# Mutating a minibinder against a Streptomyces DUF2383 domain-containing protein

The target is a DUF2383 domain-containing protein from Streptomyces.

Target sequence: MSLEPLLRALHDAEHALAQHFEDVAAEHRAEHEVHHVARDLARWSLRHAEALAVFSGRGVGEHAVRRVPADGYPHAVLRRERRLCLLNDLRQVHLHATAVAVDWEMLSQAAQALRRPELQRLAADCRPETLRQTAWAQGQLTVLSPQLLTVAPGG

Starting binder: MDEDLTYAEIFYYAREIAREDPDFARRYNRILKKMSRLYDLSDEETDRLFEALARELLEYIRRYFRRR

In silico complex, binder last:
């Protein structure tokens, strides 16, 4: 019967993920790869959201406001430990993109079962890019975690 | 930057290749070190130098795929 709830949720989640990557890029301009790559990745999520708008019952630019989760360490701690801020932001955007990738897999399987080839194609086009978003964030954490967690704080 | 690849694509391929090819990994890490030393410059100069380093990395990526 209806994939509309999933399509709406995924549309809104991709908008939220785009904002999440923009926030990461803005907060970490001195981390040049993070700054430039996160901005590119935000644009990928916006393209996904625009493509989903056709099916979600939302107009272009219309979406439920989804706030980037303000979890992890308290703001006071993060202010004093900027290295931890970067790691926390990468952790959170990785989890966010991973959840979106799961939603794309669910859409892909449901579209196949319902024989909706346009939705199957949409998921086949978008899910690999979402997986690349997760892979980028995880790659950053793999490289930066030992550098930032095991070296004395600098200044 | 070449319209063929975005920064996200360049770093994605570079990281994937570096996992498999130690010689590429050394070149990749050298470029990362140069990028980490971009400070005390205007944002415009920093972006220009970052782009030049990213283009060098793209050249290594292209060489890698041509050999395969």
């Amino acid at each position: 019967m209806s994939l509309e709830p999933l399509l709406r949720a995924l549309h809104d989640a991709e908008h939220a993920l785009a904002q999440h990557f923009e926030d990461v890029a803005a907060e970490h301009r001195a981390e040049h790869e993070v700054h430039h790559v996160a901005r590119d990745l935000a644009r990928w999520s916006l393209r996904h959201a625009e493509a989903l708008a056709v099916f979600s019952g939302r107009g272009v630019g219309e979406h439920a406001v989804r706030r980037v989760p303000a979890d992890g360490y308290p703001h006071a701690v993060l202010r004093r430990e900027r290295r931890l801020c970067l790691l926390n932001d990468l952790r959170q955007v990785h989890l966010h993109a991973t959840a979106v990738a799961v939603d794309w897999e669910m859409l892909s399987q449901a579209a196949q079962a319902l024989r909706r080839p346009e939705l199957q194609r949409l998921a086949a086009d978008c899910r690999p890019e979402t997986l690349r978003q997760t892979a980028w964030a995880q790659g950053q954490l793999t490289v930066l975690s030992p550098q930032l967690l095991t070296v004395a704080p600098g200044g | 930057m070449d319209e063929d690849l975005t920064y996200a694509e360049i770093f994605y391929y570079a990281r994937e290749i570096a996992r498999e090819d130690p010689d590429f990994a050394r070149r990749y890490n050298r470029i990362l070190k140069k990028m980490s030393r971009l400070y005390d410059l205007s944002d415009e100069e920093t972006d220009r130098l970052f782009e030049a380093l990213a283009r060098e990395l793209l050249e290594y990526i292209r060489r890698y795929f041509r050999r395969r």

All structures and effects on binding described here come from a prediction model, not from lab experiments.

## T6->D

Binder T6, in the loop before helix 1, only grazes target D40 and W44. With T6->D, the design is predicted to bind much more tightly, and this variant becomes the baseline.

The aspartate hydrogen-bonds to W44 and rests against D40, while binder Y7 and D47 add contact with target D40 and H36, respectively. Two carboxylates this close would normally repel, so the hydrogen bond and closer fit presumably outweigh that cost.

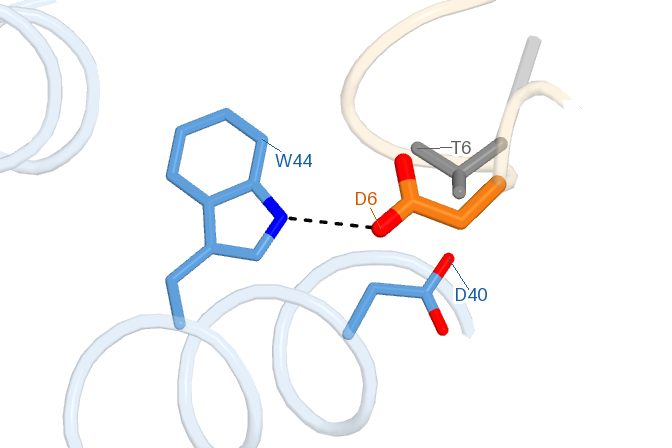
T6->D beside target D40 and W44, with the old side chain in gray, the new one in orange and target residues in blue. Throughout, dashed lines are the polar contacts of just the one model drawn; only those that persist from model to model count as bonds in the text.

## L38->Q

Binder L38, in the loop between helices 2 and 3, lies against target H32 and makes a backbone hydrogen bond to it. Predicted affinity falls sharply with glutamine, so leucine stays.

Q38 has no lasting contact with the target. Glutamine has the same backbone atoms to offer, which suggests that the hydrogen bond depends on a hydrophobic side chain seating the loop against the histidine ring.

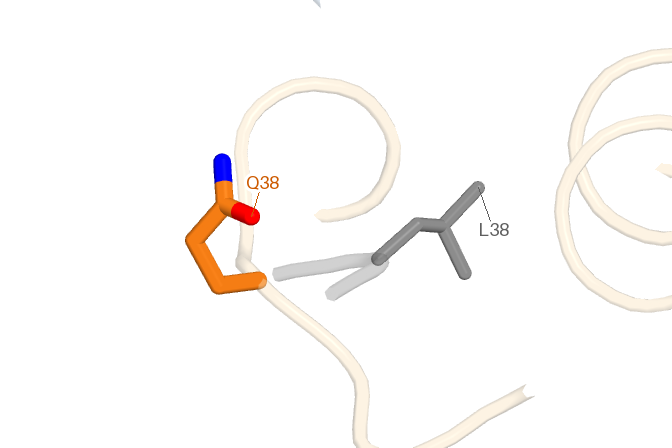
L38->Q, with the old binder overlaid on the new pose and no target residue near enough to draw.

## D47->Q

On helix 3, binder D47 forms a salt bridge with target R29, and both touches and hydrogen-bonds to H36. The glutamine variant is predicted to bind far more weakly and is dropped.

Q47 holds neither partner, and binder D43 loses its own salt bridge to R29. A new backbone hydrogen bond from binder Y39 to target H32 does not compensate. The site probably needs aspartate's charge, its short reach, or both.

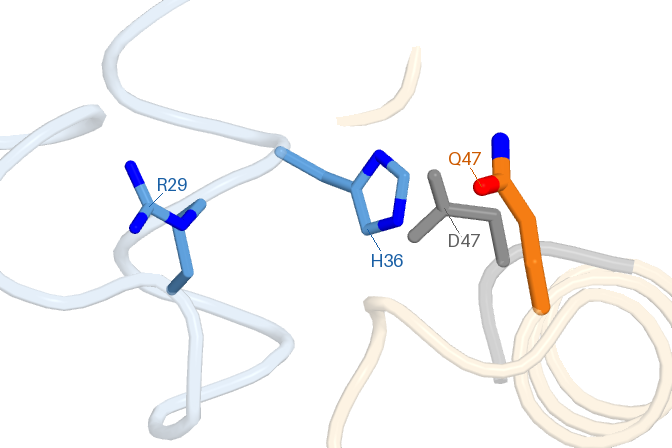
D47->Q with target R29 and H36.

## L38->P and F50->Y

Binder L38 holds target H32, and binder F50 on helix 3 sits against H32, E33 and H36. Mutating both brings a steep fall in predicted affinity, leaving the baseline as it is.

The model cannot place this binder reliably, so there are no new contacts to read. Proline restricts the backbone and lacks an amide hydrogen, while tyrosine adds a hydroxyl that may not fit. Either could be responsible.

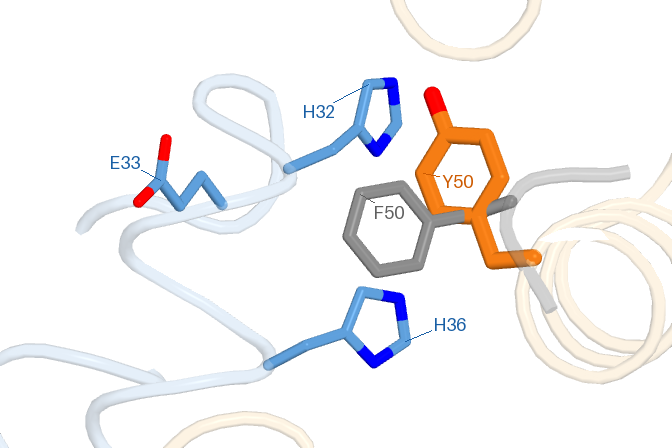
F50->Y with target H32, E33 and H36.

## Y12->R and L38->E

Binder Y12 on helix 1 leans on target R132, and L38 is the loop's contact with H32. This pair is predicted to bind much more weakly, and neither mutation is kept.

Again, no trustworthy pose emerges. Arginine would bring a positive charge toward R132, and glutamate removes the hydrophobic side chain at 38, as glutamine did. Both are plausible liabilities, but their effects cannot be separated.

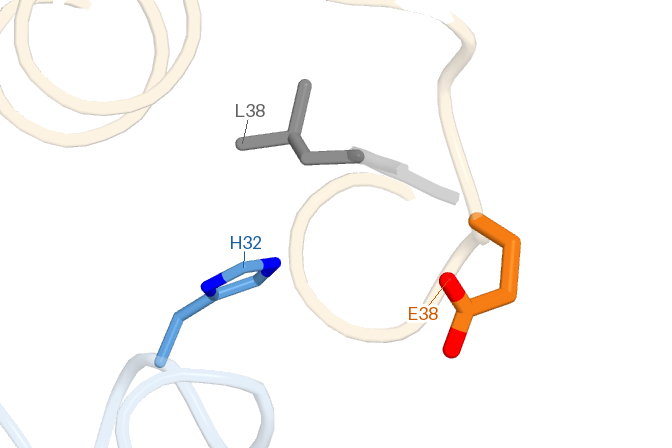
L38->E near target H32, with the variant overlaid on the earlier design's pose.

## Y12->W and M35->I

Binder Y12 contacts target R132, while binder M35 on helix 2 just brushes H32. Predicted affinity rises with the two mutations, and both enter the baseline.

W12 keeps R132 and also reaches target A135, and I35 settles against H32. An indole offers arginine a broad aromatic face, and a branched side chain may fit the histidine better than flexible methionine. The gain could come from either or both.

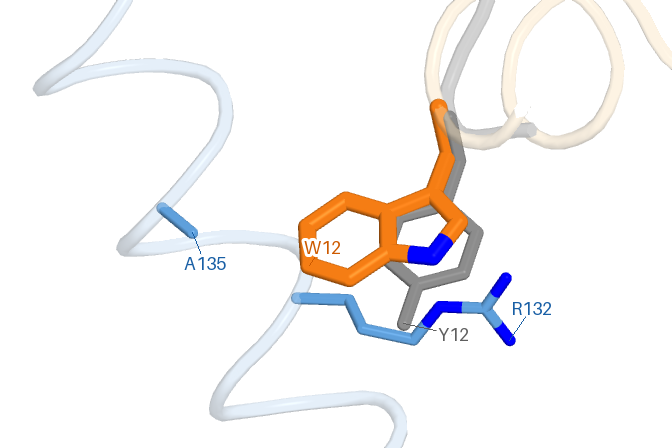
Y12->W with target R132 and A135.

## L38->I and Y60->L

Binder L38 meets target H32 through side chain and backbone, whereas binder Y60 on helix 3 has no persistent target contact. The variant is predicted to bind about as tightly as the baseline and is not adopted.

I38 preserves both interactions with H32, and L60 remains off the interface. Position 38 apparently accepts another hydrophobic side chain of the same size.

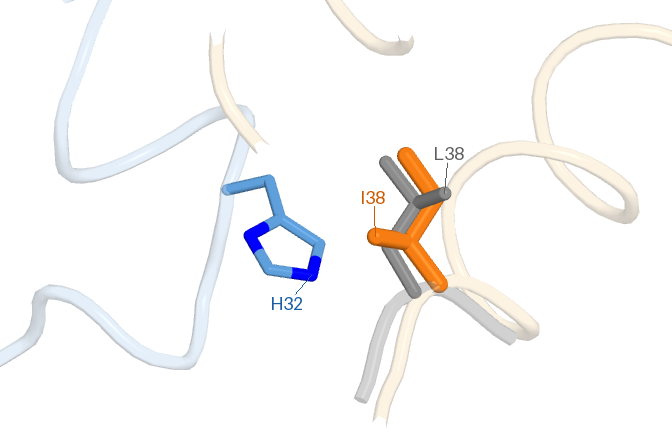
L38->I next to target H32.

## D6->R and R15->T

Binder D6 sits against target D40 and hydrogen-bonds to W44, and binder R15 on helix 1 forms a salt bridge with E33. Replacing both causes a large fall in predicted affinity, so both residues stay.

The variant's placement is too uncertain to interpret. Arginine might look like a natural partner for D40, but it cannot accept a hydrogen bond from W44, and threonine cannot make the salt bridge. Either loss may contribute.

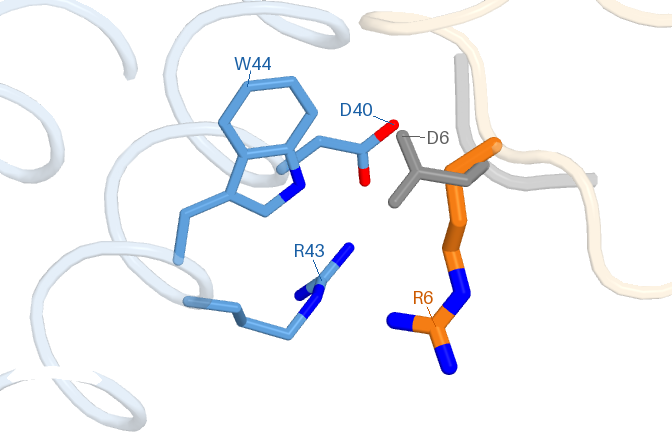
D6->R with target D40, R43 and W44.

## L38->I and T46->E

Binder L38 and T46, the latter on helix 3, both touch target H32. With isoleucine and glutamate, the design is predicted to bind more tightly and becomes the baseline.

I38 retains the backbone hydrogen bond, and both new side chains still lie against H32. The contacts are essentially the same, so they do not explain the gain. L38->I made no clear difference alongside Y60->L, but that is not enough to credit the glutamate.

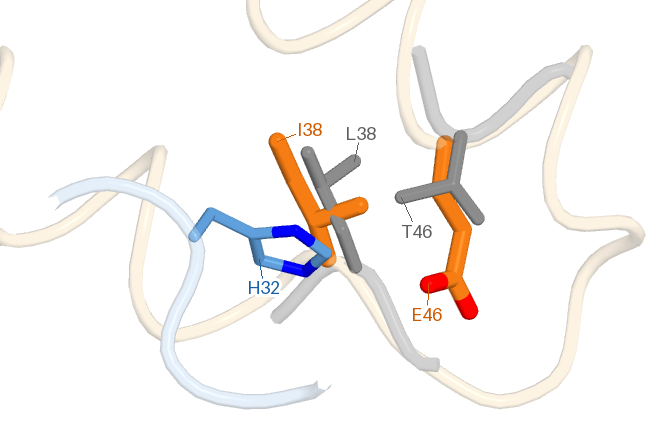
L38->I and T46->E around target H32.

## E9->K and I35->Q

Binder E9 on helix 1 rests against target W44, and binder I35 against H32. Predicted affinity falls for this pair, which is discarded.

K9 still touches W44. Q35 keeps H32, reaches target E33 and hydrogen-bonds to its backbone, so extra contacts are no guarantee of improvement. Burying a polar amide or reversing the charge at 9 might be the cost, but the contacts do not settle it.

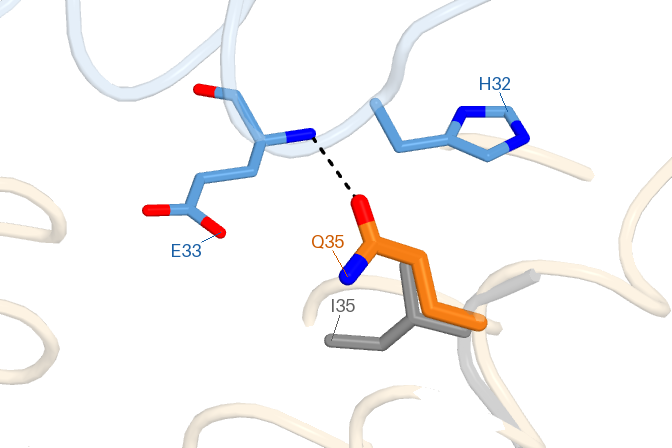
I35->Q with target H32 and E33.

## Y7->H

Binder Y7 on helix 1 lies against target H36 and makes a backbone hydrogen bond to D40. Histidine leaves predicted affinity essentially unchanged, and the baseline keeps tyrosine.

H7 reproduces both interactions. A smaller ring seems sufficient against H36, and the bond to D40 needs no tyrosine hydroxyl.

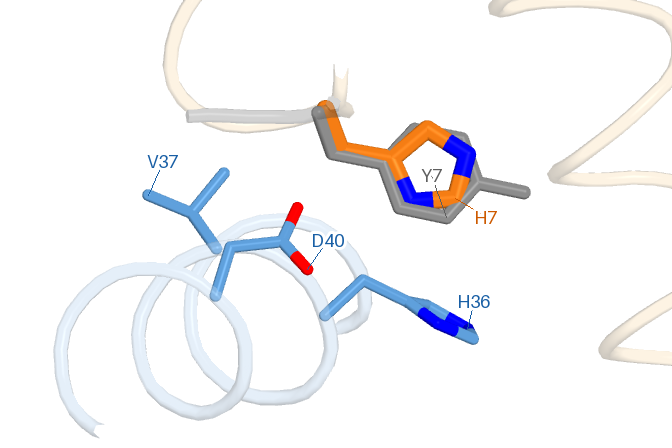
Y7->H with target H36, V37 and D40.

## D6->N and R15->Y

Binder D6 engages target D40 and W44, while binder R15 pairs with E33. This variant is predicted to bind more weakly and is set aside.

N6 makes only glancing contact and loses the W44 hydrogen bond, despite resembling aspartate in shape. Y15 touches target G139 instead of pairing with E33, and binder E9 picks up a salt bridge to R132. The lost charged interactions likely outweigh the new contacts, though their shares are unknown.

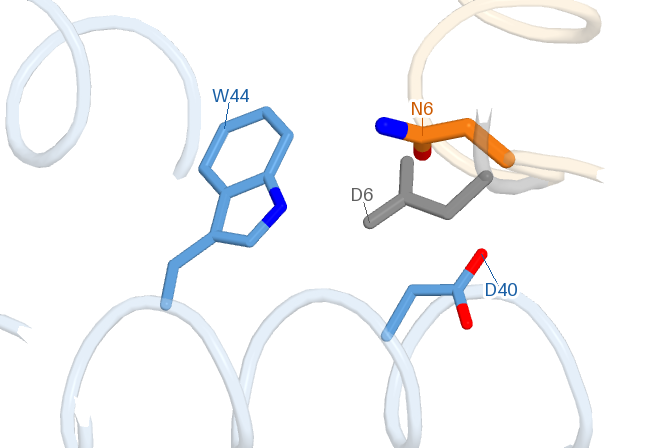
D6->N beside target D40 and W44.

## L32->W and I38->Q

Binder L32 on helix 2 only skims target E33, and binder I38 anchors the loop on target H32. Predicted affinity falls a long way, so the baseline stands.

The binder's W32 remains peripheral, and Q38 again loses hold of the target. New interactions from binder D43 and E46 to target R29, and from E46 to H32, do not rescue it. Glutamine at 38 is the likelier cause, since it produced a similar fall alone.

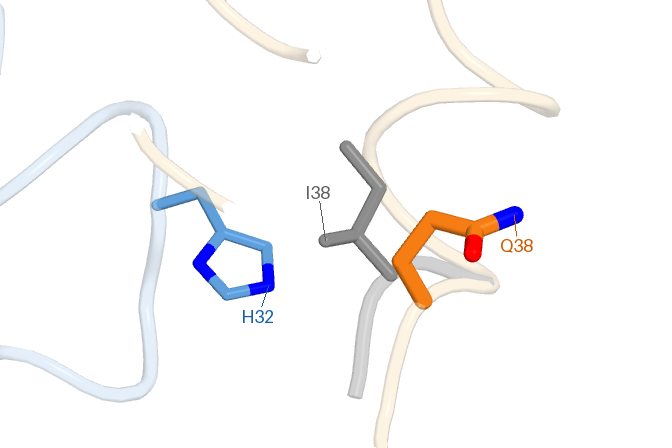
I38->Q near target H32.

## E9->V and F11->D

Binder E9 contacts target W44, and binder F11 on helix 1 covers E33 and V37. Weaker binding is predicted for the double mutant, which is not carried forward.

V9 hardly reaches W44. D11 gives up the hydrophobic contact with V37 and puts a negative charge near E33. Unlike D6, it gains no hydrogen bond to offset the repulsion. Both mutations probably hurt.

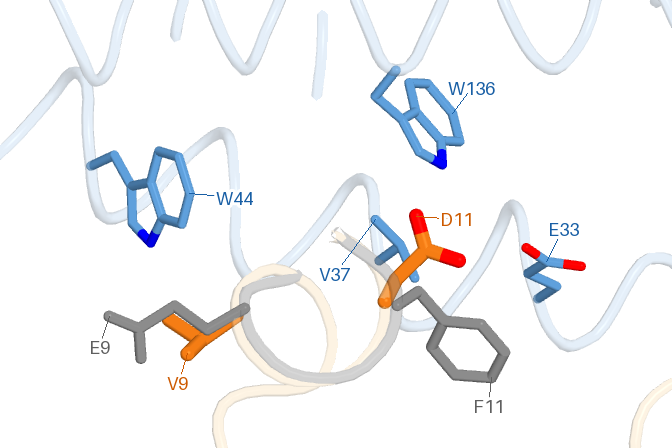
F11->D and E9->V with target E33, V37, W44 and W136.

## D6->F and W12->Y

Binder D6 hydrogen-bonds to target W44 next to D40, and binder W12 lies against R132. The variant is predicted to bind much more weakly, so D6 and W12 remain.

F6 loses W44 and only grazes D40, while Y12 still touches R132. Binder D47 also loses its close fit against target H36, although E9 and E46 gain polar interactions with target R132 and H32, respectively. The missing W44 bond is a likely factor, and the smaller ring at 12 may add to it.

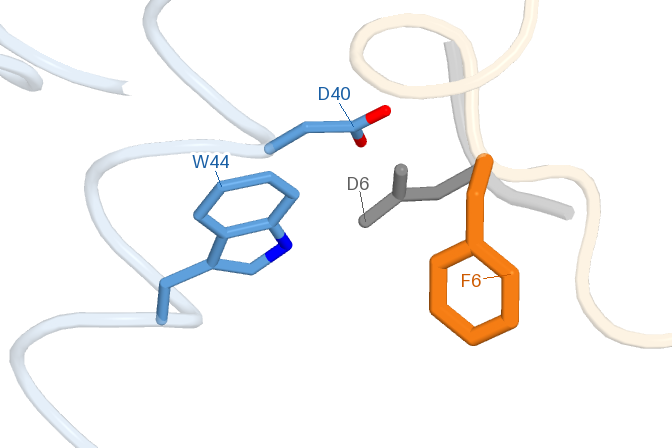
D6->F with target D40 and W44.

## Y28->F and E46->T

Binder Y28 on helix 2 has no stable contact with the target, and binder E46 touches H32. Predicted affinity holds roughly level, and the baseline is retained.

F28 stays clear of the target, and T46 contacts H32 as it did originally. This argues against glutamate alone explaining the earlier gain from L38->I with T46->E.

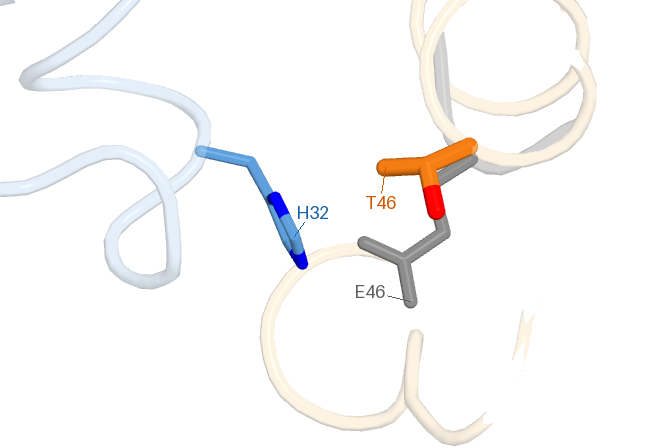
E46->T next to target H32.

## D6->Y and A8->G

Binder D6 contacts target D40 and W44. Binder A8 on helix 1 nestles against L41 and W44 and makes a backbone hydrogen bond to D40. With both mutated, predicted affinity falls, and the variant is dropped.

Y6 loses the W44 bond. G8 keeps its backbone bond but has no methyl group for L41 and W44, and glycine may also loosen the helix. Binder E9 gains a salt bridge to target R132 but approaches the like-charged E129. Either mutation could account for the fall.

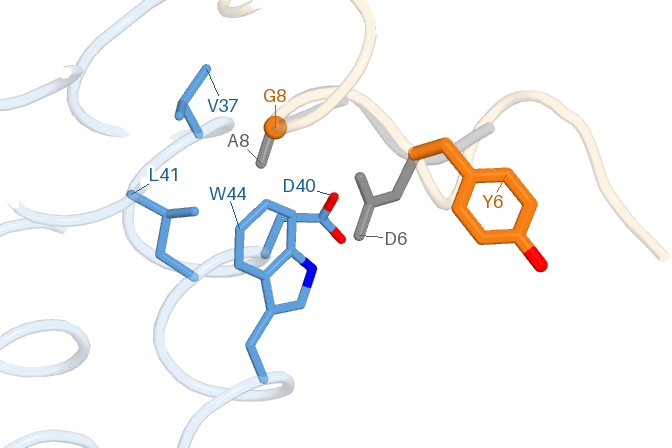
A8->G and D6->Y with target V37, D40, L41 and W44.

## E9->G

Binder E9 lays its side chain against target W44. With glycine there, the design is predicted to bind more weakly, so glutamate stays.

G9 loses W44 and makes only a faint contact with R132. Binder D6, though unmutated, also loses its W44 hydrogen bond and its close contact with D40. E9 therefore seems to support its neighbor, perhaps by steadying the start of the helix.

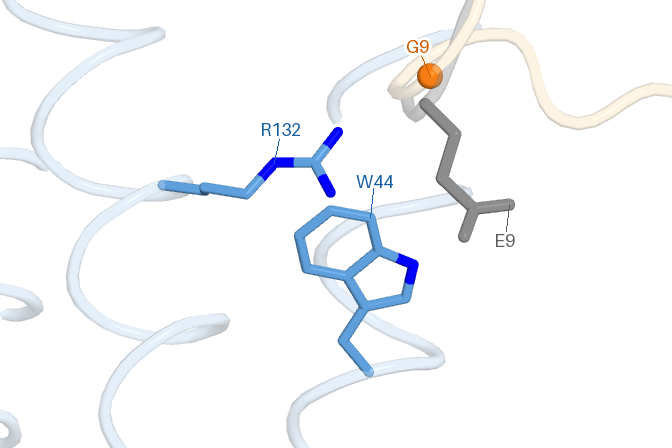
E9->G with target W44 and R132.

## E46->A

Binder E46 sits against target H32. Alanine makes no appreciable difference to predicted affinity, and the baseline keeps glutamate.

A46 scarcely touches H32, so this contact appears to contribute little, consistent with the tolerance for threonine.

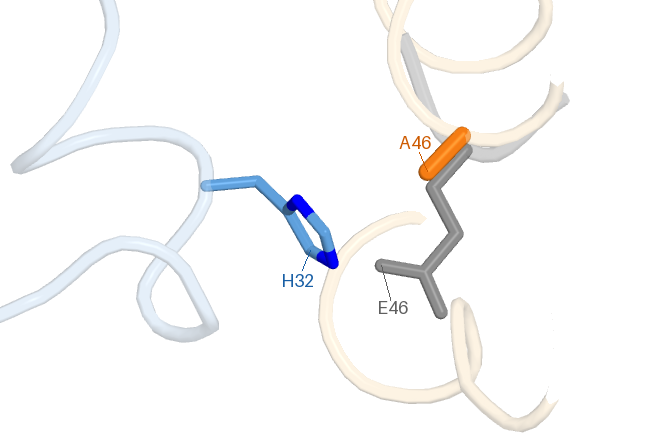
E46->A near target H32.

## The best design and what the target wants

The best design carries T6->D, Y12->W, M35->I, L38->I and T46->E. It is predicted to bind much more tightly than the starting binder, with a confidently modelled interface.

Final binder: MDEDLDYAEIFWYAREIAREDPDFARRYNRILKKISRIYDLSDEEEDRLFEALARELLEYIRRYFRRR

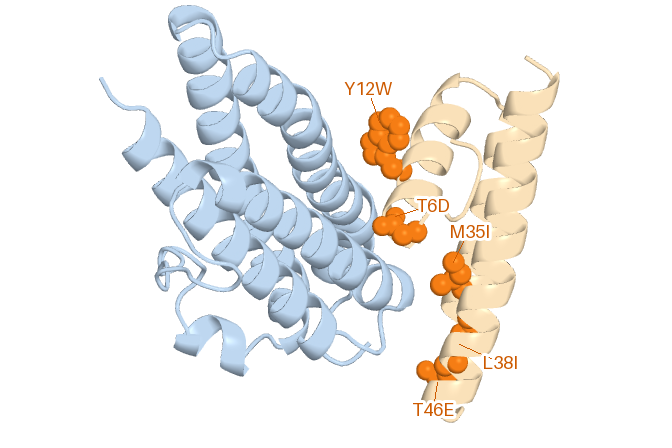
The final complex, with the target in pale blue, the binder in pale orange and side chains that differ from the start as orange spheres.

Around target D40, L41 and W44, the predictions favor aspartate at binder position 6, with A8 and the long side chain of E9 beside it. Position 7 works with either tyrosine or histidine against target H36. Further along helix 1, the favored design has F11 over target V37, W12 against R132 and R15 paired with E33, although these were only varied alongside other mutations.

Around target H32 and H36, the predictions favor leucine or isoleucine at binder position 38 and aspartate at 47, which hydrogen-bonds to H36 in the final model. Hydrophobic I35 and F50 complete this patch, on less direct evidence. Position 46 is permissive, and the substitutions tried at 28 and 60 appear neutral.

The clearest things to avoid are a polar side chain at binder position 38, glutamine at 47 and glycine at 9. Every variant that replaces D6 is also predicted to bind more weakly, though each carries a second mutation. Keep that aspartate, despite the negative charge of target D40 next to it.